# Side-chain swaps in a minibinder against a SnoaL-like protein

The target is a SnoaL-like domain-containing protein from Pseudonocardiaceae.

Target sequence: MQTTVHRLYAALAAGDVPAAAAVLRPDAVLHVPGTHPLAGEHAGIPAILEFLSATRARSDAGERIDVLDVLDGRDHVAVYCRVRAERGPATLDNPTVHLLRLEDDRVAEIWFHNREQAPVDAFWSGR

Starting binder: SLLDRFKGKGFSDKEKLAIVEAYVEDAEEQRRKGEDDFESEEEYQDYLREAREDIEELRERIRRQ

A model of the two together, with the target as the first chain:
Amino acid sequence: MQTTVHRLYAALAAGDVPAAAAVLRPDAVLHVPGTHPLAGEHAGIPAILEFLSATRARSDAGERIDVLDVLDGRDHVAVYCRVRAERGPATLDNPTVHLLRLEDDRVAEIWFHNREQAPVDAFWSGR
Amino acid sequence: SLLDRFKGKGFSDKEKLAIVEAYVEDAEEQRRKGEDDFESEEEYQDYLREAREDIEELRERIRRQ
Repeated sequence: MQTTVHRLYAALAAGDVPAAAAVLRPDAVLHVPGTHPLAGEHAGIPAILEFLSATRARSDAGERIDVLDVLDGRDHVAVYCRVRAERGPATLDNPTVHLLRLEDDRVAEIWFHNREQAPVDAFWSGR
Repeated sequence: SLLDRFKGKGFSDKEKLAIVEAYVEDAEEQRRKGEDDFESEEEYQDYLREAREDIEELRERIRRQ
């Protein structure tokens, strides 16, 4: 597992916003698929951090990410994980791949490739 | 082939396709910048040929789903 990738997921698990920001390039872009309110392109560290804040605002405790496997490439790293969240009785349990592009030992781009998009859309849309 | 790297792992075919496409882009970019680790032009071209065959196989599998 690439050291930068390990640092990112450790920071996310700890809720350590400064540590998460430190592994992102200033111009990093997060691409969130779907039709829910949080979908779209989040460009730059402030926008990515706002995305994280929005997931916490729309759930009981934000997202919990369990890393299941990592496949290292030359500049891209694929992180197979399971993302869980709750809002009262509503639950998200999303097997997904986070595809990360690294540049100068920092994360430059992130794509989510969700196994099933419809449950993700439903959860973040509030139904 | 790149598909062998997914053996025993839980990736879906759509996920594999996205990953293989990204790995091809990586190889091409590093080659362009002179930063790649291929031992010869033949090794590089063989890598691309094999990866593109894997991509077409994955696209076909996805079309059948």

All structures and changes in binding described here come from computation, not experiment.

## D26Y/Q30M

What happens when binder residues D26 and Q30, on helix 2, become tyrosine and methionine?

Prediction: Binding is greatly impaired, with no reliable pose. D26 originally hydrogen-bonds to the target's H76 and the backbone of D75 and H76, while Q30 hydrogen-bonds to target D75. Disrupting this network may outweigh removing the repulsion between the two aspartates.

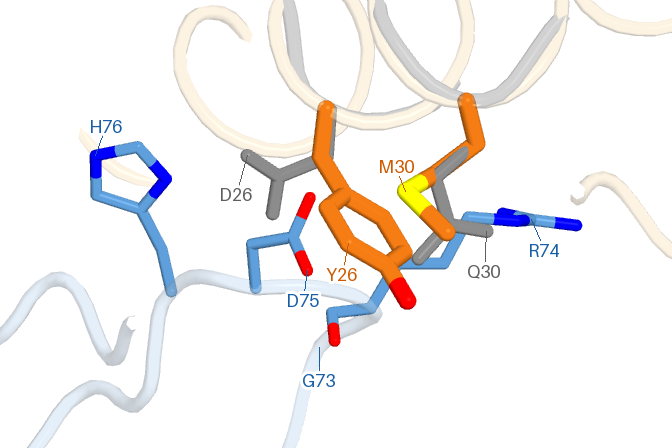
D26Y/Q30M overlaid on the earlier pose near target G73 through H76, with old side chains gray, new ones orange and target residues blue. Dashes in these pictures mark polar contacts in a single prediction; a bond that most other predictions lack is treated as absent in the text.

## F6I/F38Y

How does the binder respond to isoleucine at position 6, in helix 1, and tyrosine at loop position 38?

Prediction: The pair severely impairs binding and leaves the pose uncertain. In the working design, still the starting sequence, F6 rests against target L71 and F38 against target R74. Either losing the first flat ring or adding a hydroxyl to the second could spoil the fit.

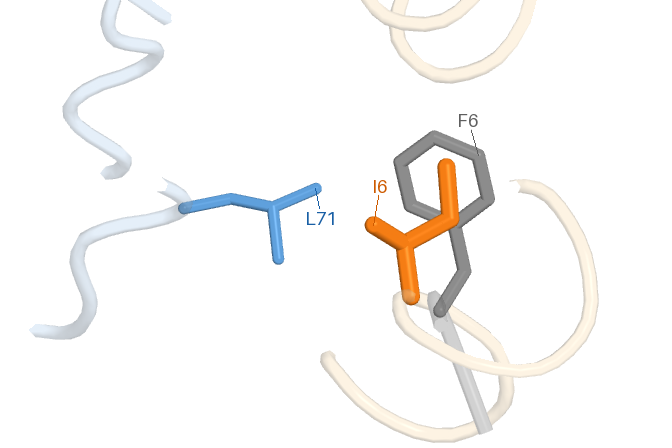
F6I overlaid on the earlier pose beside target L71.

## R5K/I19L

What follows from R5K in helix 1 together with I19L in helix 2?

Prediction: Binding is sharply impaired, and no convincing complex forms. Binder R5 normally touches target L71 and hydrogen-bonds to the D72 backbone, while I19 meets target A78. The swaps preserve charge and hydrophobicity, so shape or hydrogen-bond geometry may matter.

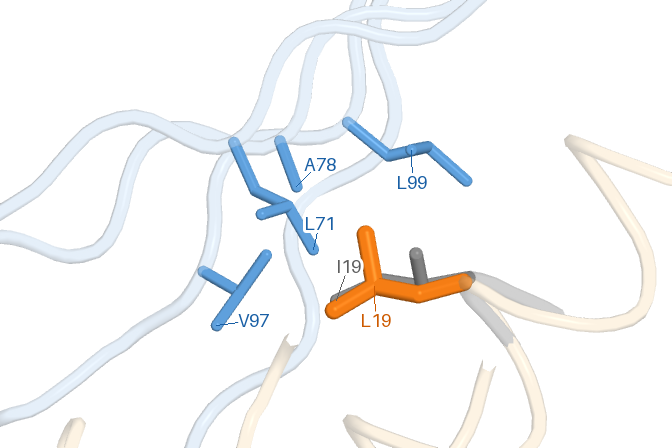
I19L overlaid on the earlier pose among target L71, A78, V97 and L99.

## F6Y/K9R

How does a mutant with tyrosine at position 6 and arginine in the following loop fare?

Prediction: It shows heavily impaired binding, without a dependable pose. Binder F6 lies on target L71, and K9 forms a salt bridge with target D69. A hydroxyl may be unwelcome beside leucine, or arginine's broad tip may fit poorly despite its charge.

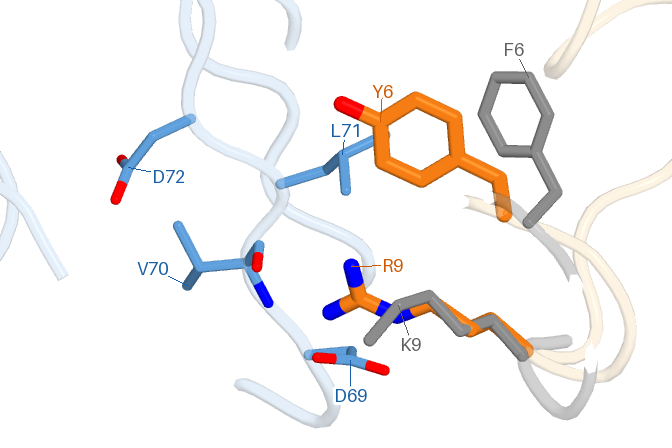
F6Y/K9R overlaid on the earlier pose along target D69 through D72.

## A18T/D26N/Q30W

What is the effect of these three swaps along helix 2?

Prediction: They impair binding greatly, and the binder cannot be placed with confidence. Its A18 originally touches target H113, where branched threonine could be crowded. Asparagine and tryptophan may also upset the hydrogen bonds that D26 and Q30 make around target D75.

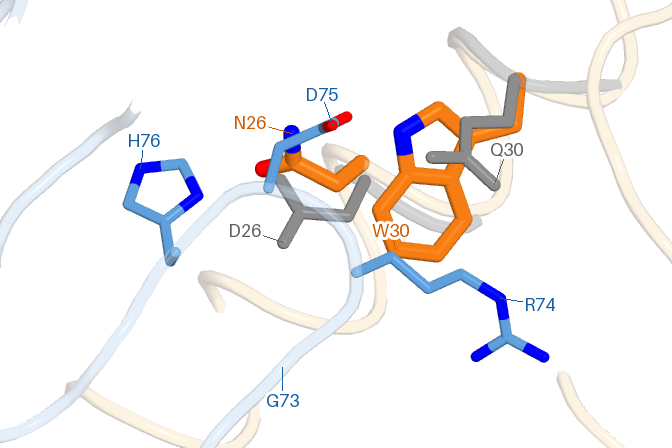
D26N/Q30W overlaid on the earlier pose near target G73 through H76.

## K9Q/D26Q/Y47E

What if binder positions 9 and 26 become glutamine, and position 47 in helix 3 becomes glutamate?

Prediction: Binding is badly impaired, with no settled pose. Glutamine cannot keep K9's salt bridge to target D69, and it outreaches D26 near target H76. Glutamate might attract target R74, to which Y47 hydrogen-bonds, but any such benefit does not rescue this mutant.

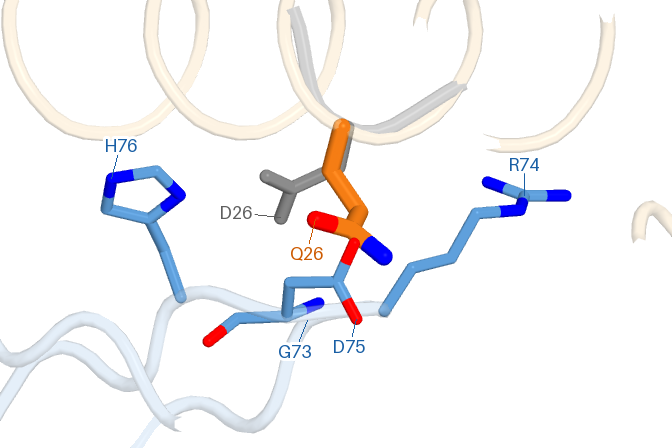
D26Q overlaid on the earlier pose near target G73 through H76.

## S12L/K14R/D26F

What comes of leucine at loop position 12, with arginine and phenylalanine in helix 2?

Prediction: Binding improves, and this mutant becomes the working design. Binder L12 keeps serine's contact with target R115, while R14 hydrogen-bonds to that residue's backbone, where K14 had no lasting contact. F26 trades aspartate's hydrogen bonds for packing against target D75, H76 and R101, and removes a negative charge beside D75.

Elsewhere, binder K9 gains contact with target L71 and a hydrogen bond to the V70 backbone, and G10's backbone bonds to target D69. Binder R5 and A22 loosen against target L71 and H76, respectively, and Y23 loses its bond to the L71 backbone. No single swap can be credited.

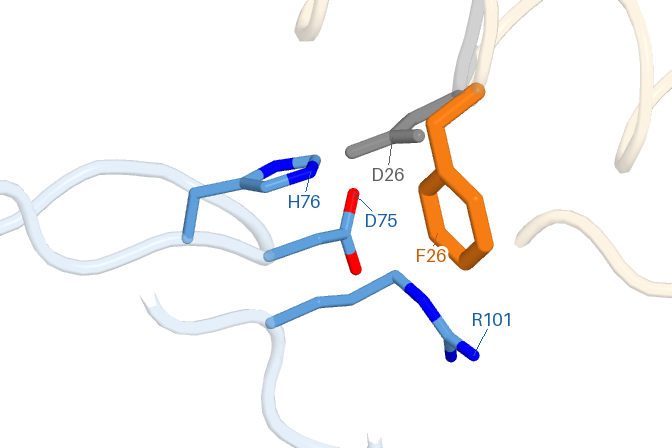
D26F beside target D75, H76 and R101, with the old binder overlaid on the new pose.

## R5N/K9V/D37Y

How do asparagine in helix 1 and valine and tyrosine in the loops affect the working design?

Prediction: They impair binding, and the pose changes. Binder K9 had lain along target D69 through L71, and D37 had formed a salt bridge with target R74; R5 only grazed L71. Now N5, V9 and Y37 merely brush other regions, around target P46, E50 and P26, respectively. Losing those charged anchors may explain the move.

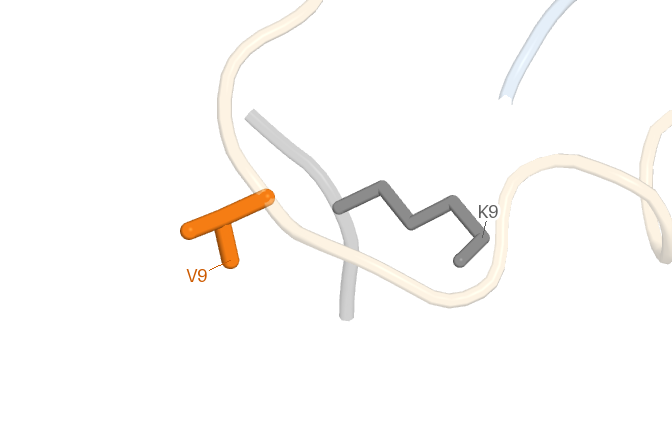
K9V with the old binder overlaid on the new pose and no target residue near enough to draw.

## K33R/E56R

What do arginines at position 33 in helix 2 and position 56 in helix 3 do?

Prediction: Together they improve binding, and both join the working design. Neither binder position touches the target consistently before or after, so contacts do not explain the gain. Added positive charge or altered helix stability might contribute.

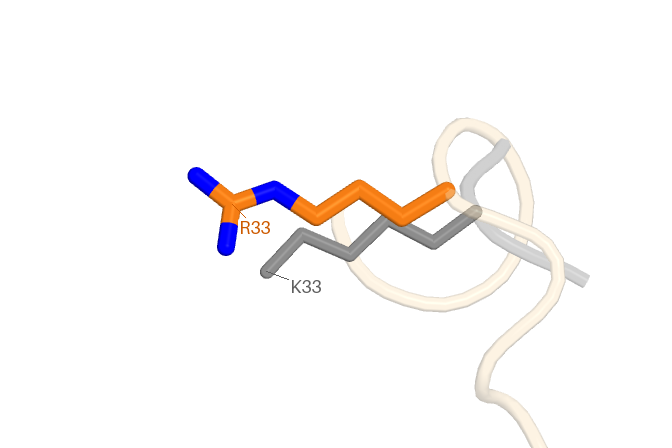
K33R, with no target residue near enough to draw.

## G10P/F26Y

What happens with proline in the first loop and tyrosine at position 26?

Prediction: Binding is greatly impaired, and the pose is unresolved. Binder G10 hydrogen-bonds through its backbone to target D69 and R115; proline lacks a backbone NH and restricts the loop's shape. Tyrosine adds a hydroxyl to the ring facing target D75, H76 and R101. Both Y26 mutants fare poorly, though each carries another swap.

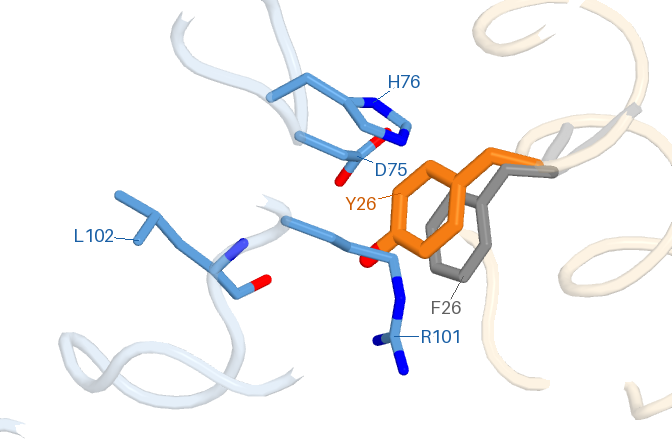
F26Y overlaid on the earlier pose near target D75, H76, R101 and L102.

## R14K/I19A

How does helix 2 respond to lysine at position 14 and alanine at 19?

Prediction: The swaps severely impair binding, leaving no trustworthy pose. Restoring lysine probably forfeits binder R14's bond to the target R115 backbone, while alanine could leave a gap where I19 meets target A78.

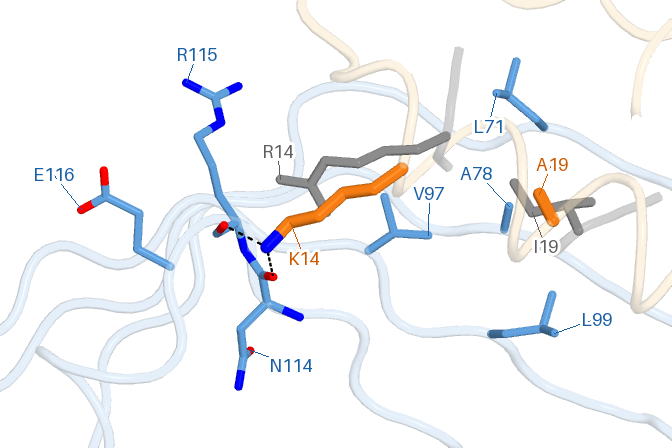
R14K/I19A near target L71, A78, V97, L99 and N114 through E116.

## F11Q/I19V

What results from glutamine at loop position 11 and valine at position 19?

Prediction: Binding is heavily impaired, with no credible placement. Binder F11 covers target D69, L71, A78, Y80 and V97, a largely hydrophobic patch that polar glutamine should suit poorly. Valine also shortens I19's reach toward A78. Leucine, alanine and valine at 19 all appear in poorer mutants, but never alone.

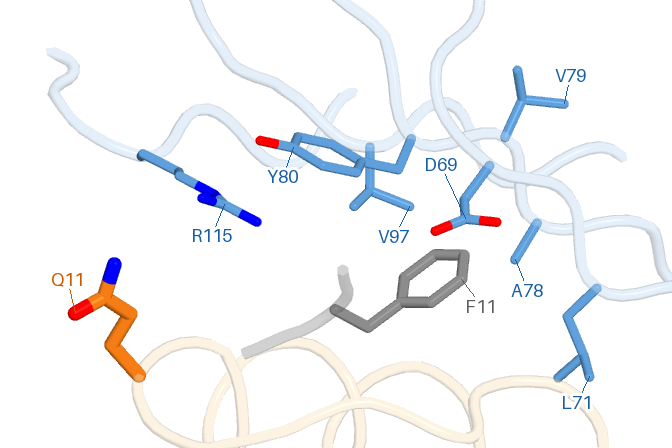
F11Q overlaid on the earlier pose near target D69, L71, A78, Y80 and V97.

## G10V/F11R

What if these neighboring loop residues become valine and arginine?

Prediction: Binding is sharply impaired, and the binder adopts a different pose. G10's backbone bonds and F11's hydrophobic packing give way to V10 touching target S53 and R11 hydrogen-bonding to the backbone of target R56, A57 and S59. The original site probably disfavors a stiffer loop, a buried charge, or both.

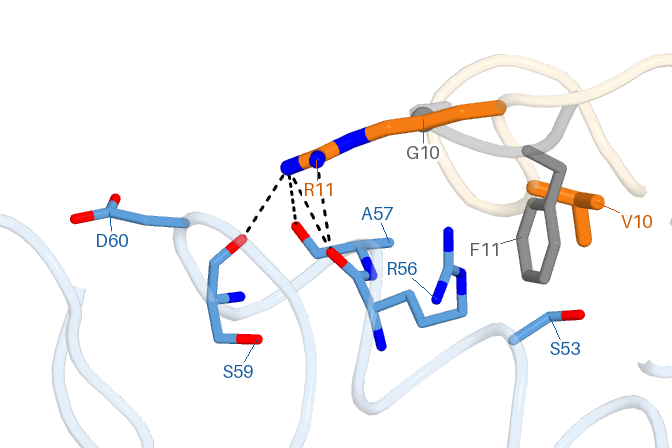
G10V/F11R near target S53, R56, A57, S59 and D60, with the old binder overlaid on the new pose.

## K9I/E15A

How does the binder fare with isoleucine at position 9 and alanine at 15, in helix 2?

Prediction: Its binding is greatly impaired, and no clear pose emerges. Isoleucine cannot offer K9's positive charge near target D69 or a side-chain hydrogen bond to V70. Alanine removes binder E15's salt bridge to target R115 and probably its packing on V97.

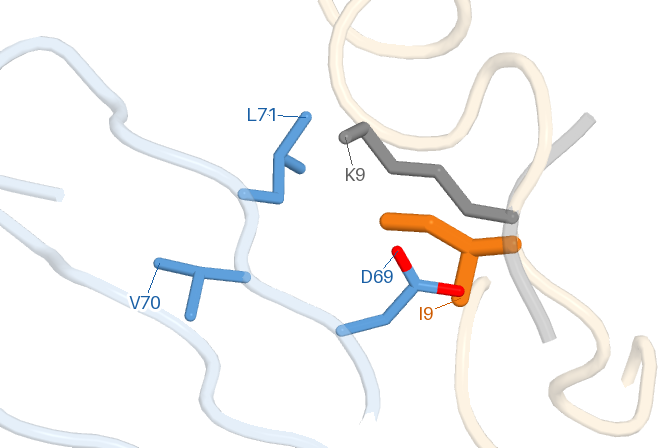
K9I overlaid on the earlier pose beside target D69, V70 and L71.

## L12Y/D37E

What is the effect of tyrosine and glutamate at these two loop positions?

Prediction: The pair strongly impairs binding. Binder Y12 still lies against target R115 and adds a hydrogen bond, but E37 loses aspartate's salt bridge to target R74, and binder F11 loses contact with target D69. These losses may outweigh the new bond; keeping a charge does not guarantee keeping its partner.

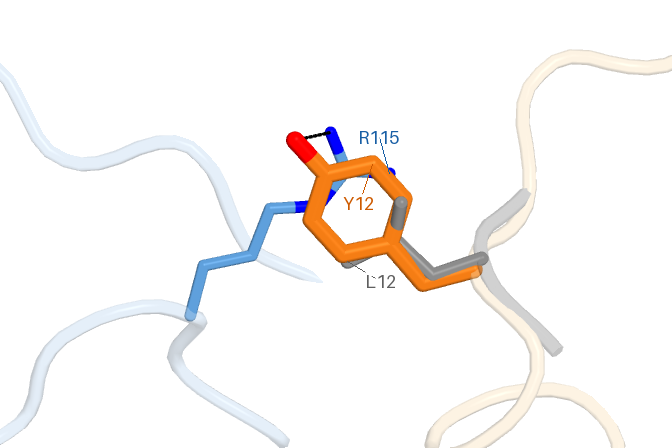
L12Y beside target R115.

## K9R/A22I

What follows from arginine at position 9 with isoleucine at 22, in helix 2?

Prediction: Binding is badly impaired, and the pose is doubtful. Binder A22 only skims target H76 and L99, yet there may be too little room for isoleucine. Arginine may also disturb K9's fit along target D69 through L71, consistent with the earlier K9R mutant.

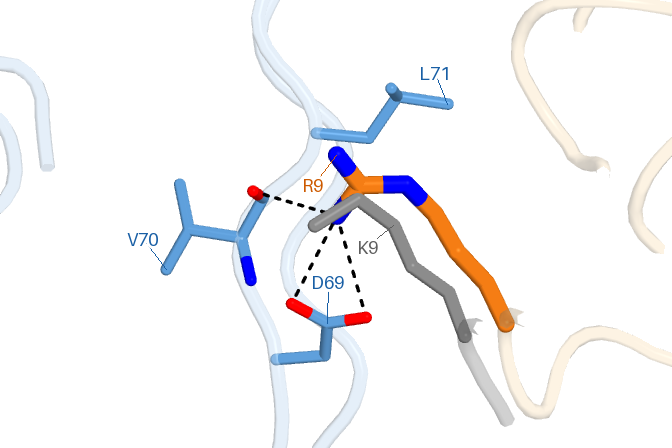
K9R beside target D69, V70 and L71.

## L12F/F38N

What happens when loop position 12 gains a ring and loop position 38 loses one?

Prediction: The swaps greatly impair binding, with no reliable complex. Asparagine offers less surface than binder F38 for packing on target R74, and phenylalanine may fit target R115 less well than L12 does. Both aromatic swaps at 12 accompany changes facing R74, so their own cost is uncertain.

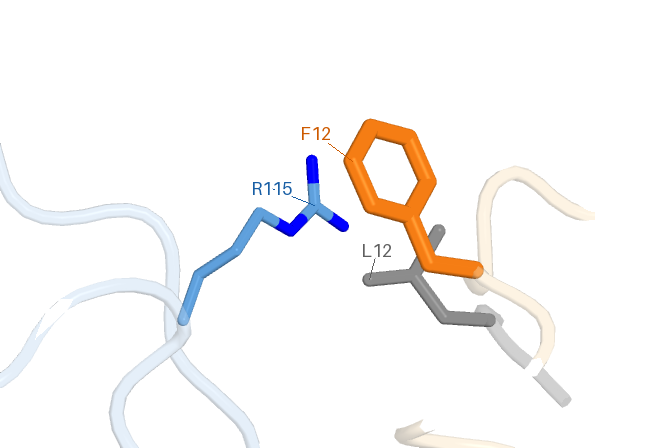
L12F beside target R115.

## The final design and the target's preferences

The best design carries S12L/K14R/D26F/K33R/E56R. It is predicted to bind far better than the start, with a confidently modelled interface.

Final binder: SLLDRFKGKGFLDREKLAIVEAYVEFAEEQRRRGEDDFESEEEYQDYLREAREDIRELRERIRRQ

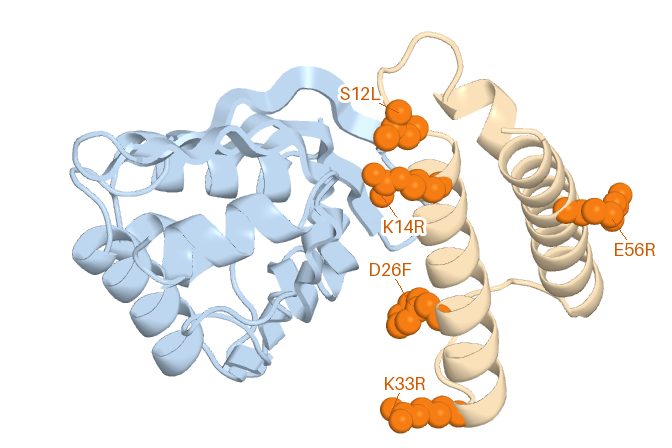
The final complex, with the target pale blue, the binder pale orange and side chains that differ from the start as orange spheres.

Every mutant combines swaps, so preferences at single positions are inferences. The predictions favor hydrophobic cover for the target's strands: binder F6 on L71, F11 across L71, A78, Y80 and V97, and I19 on A78. Beside them, lysine at binder position 9 and glycine at 10 supply hydrogen bonds to target V70, D69 and R115.

Around target R115, they favor leucine at binder position 12, arginine at 14 for the backbone bond and glutamate at 15 for the salt bridge. Around target R74, they favor binder D37's short acidic side chain and the rings of F38 and Y47. Binder Y23 and F26 provide aromatic packing on target H76, with F26 also reaching R101. Arginines at binder positions 33 and 56 are favored as a pair, without steady contacts.

The predictions argue against polar replacements for binder F11, stiffening G10, enlarging A18 or A22, and removing charged anchors. Even conservative swaps such as K9R, I19L, F26Y and D37E warrant caution, since each appears only in mutants predicted to bind much more weakly.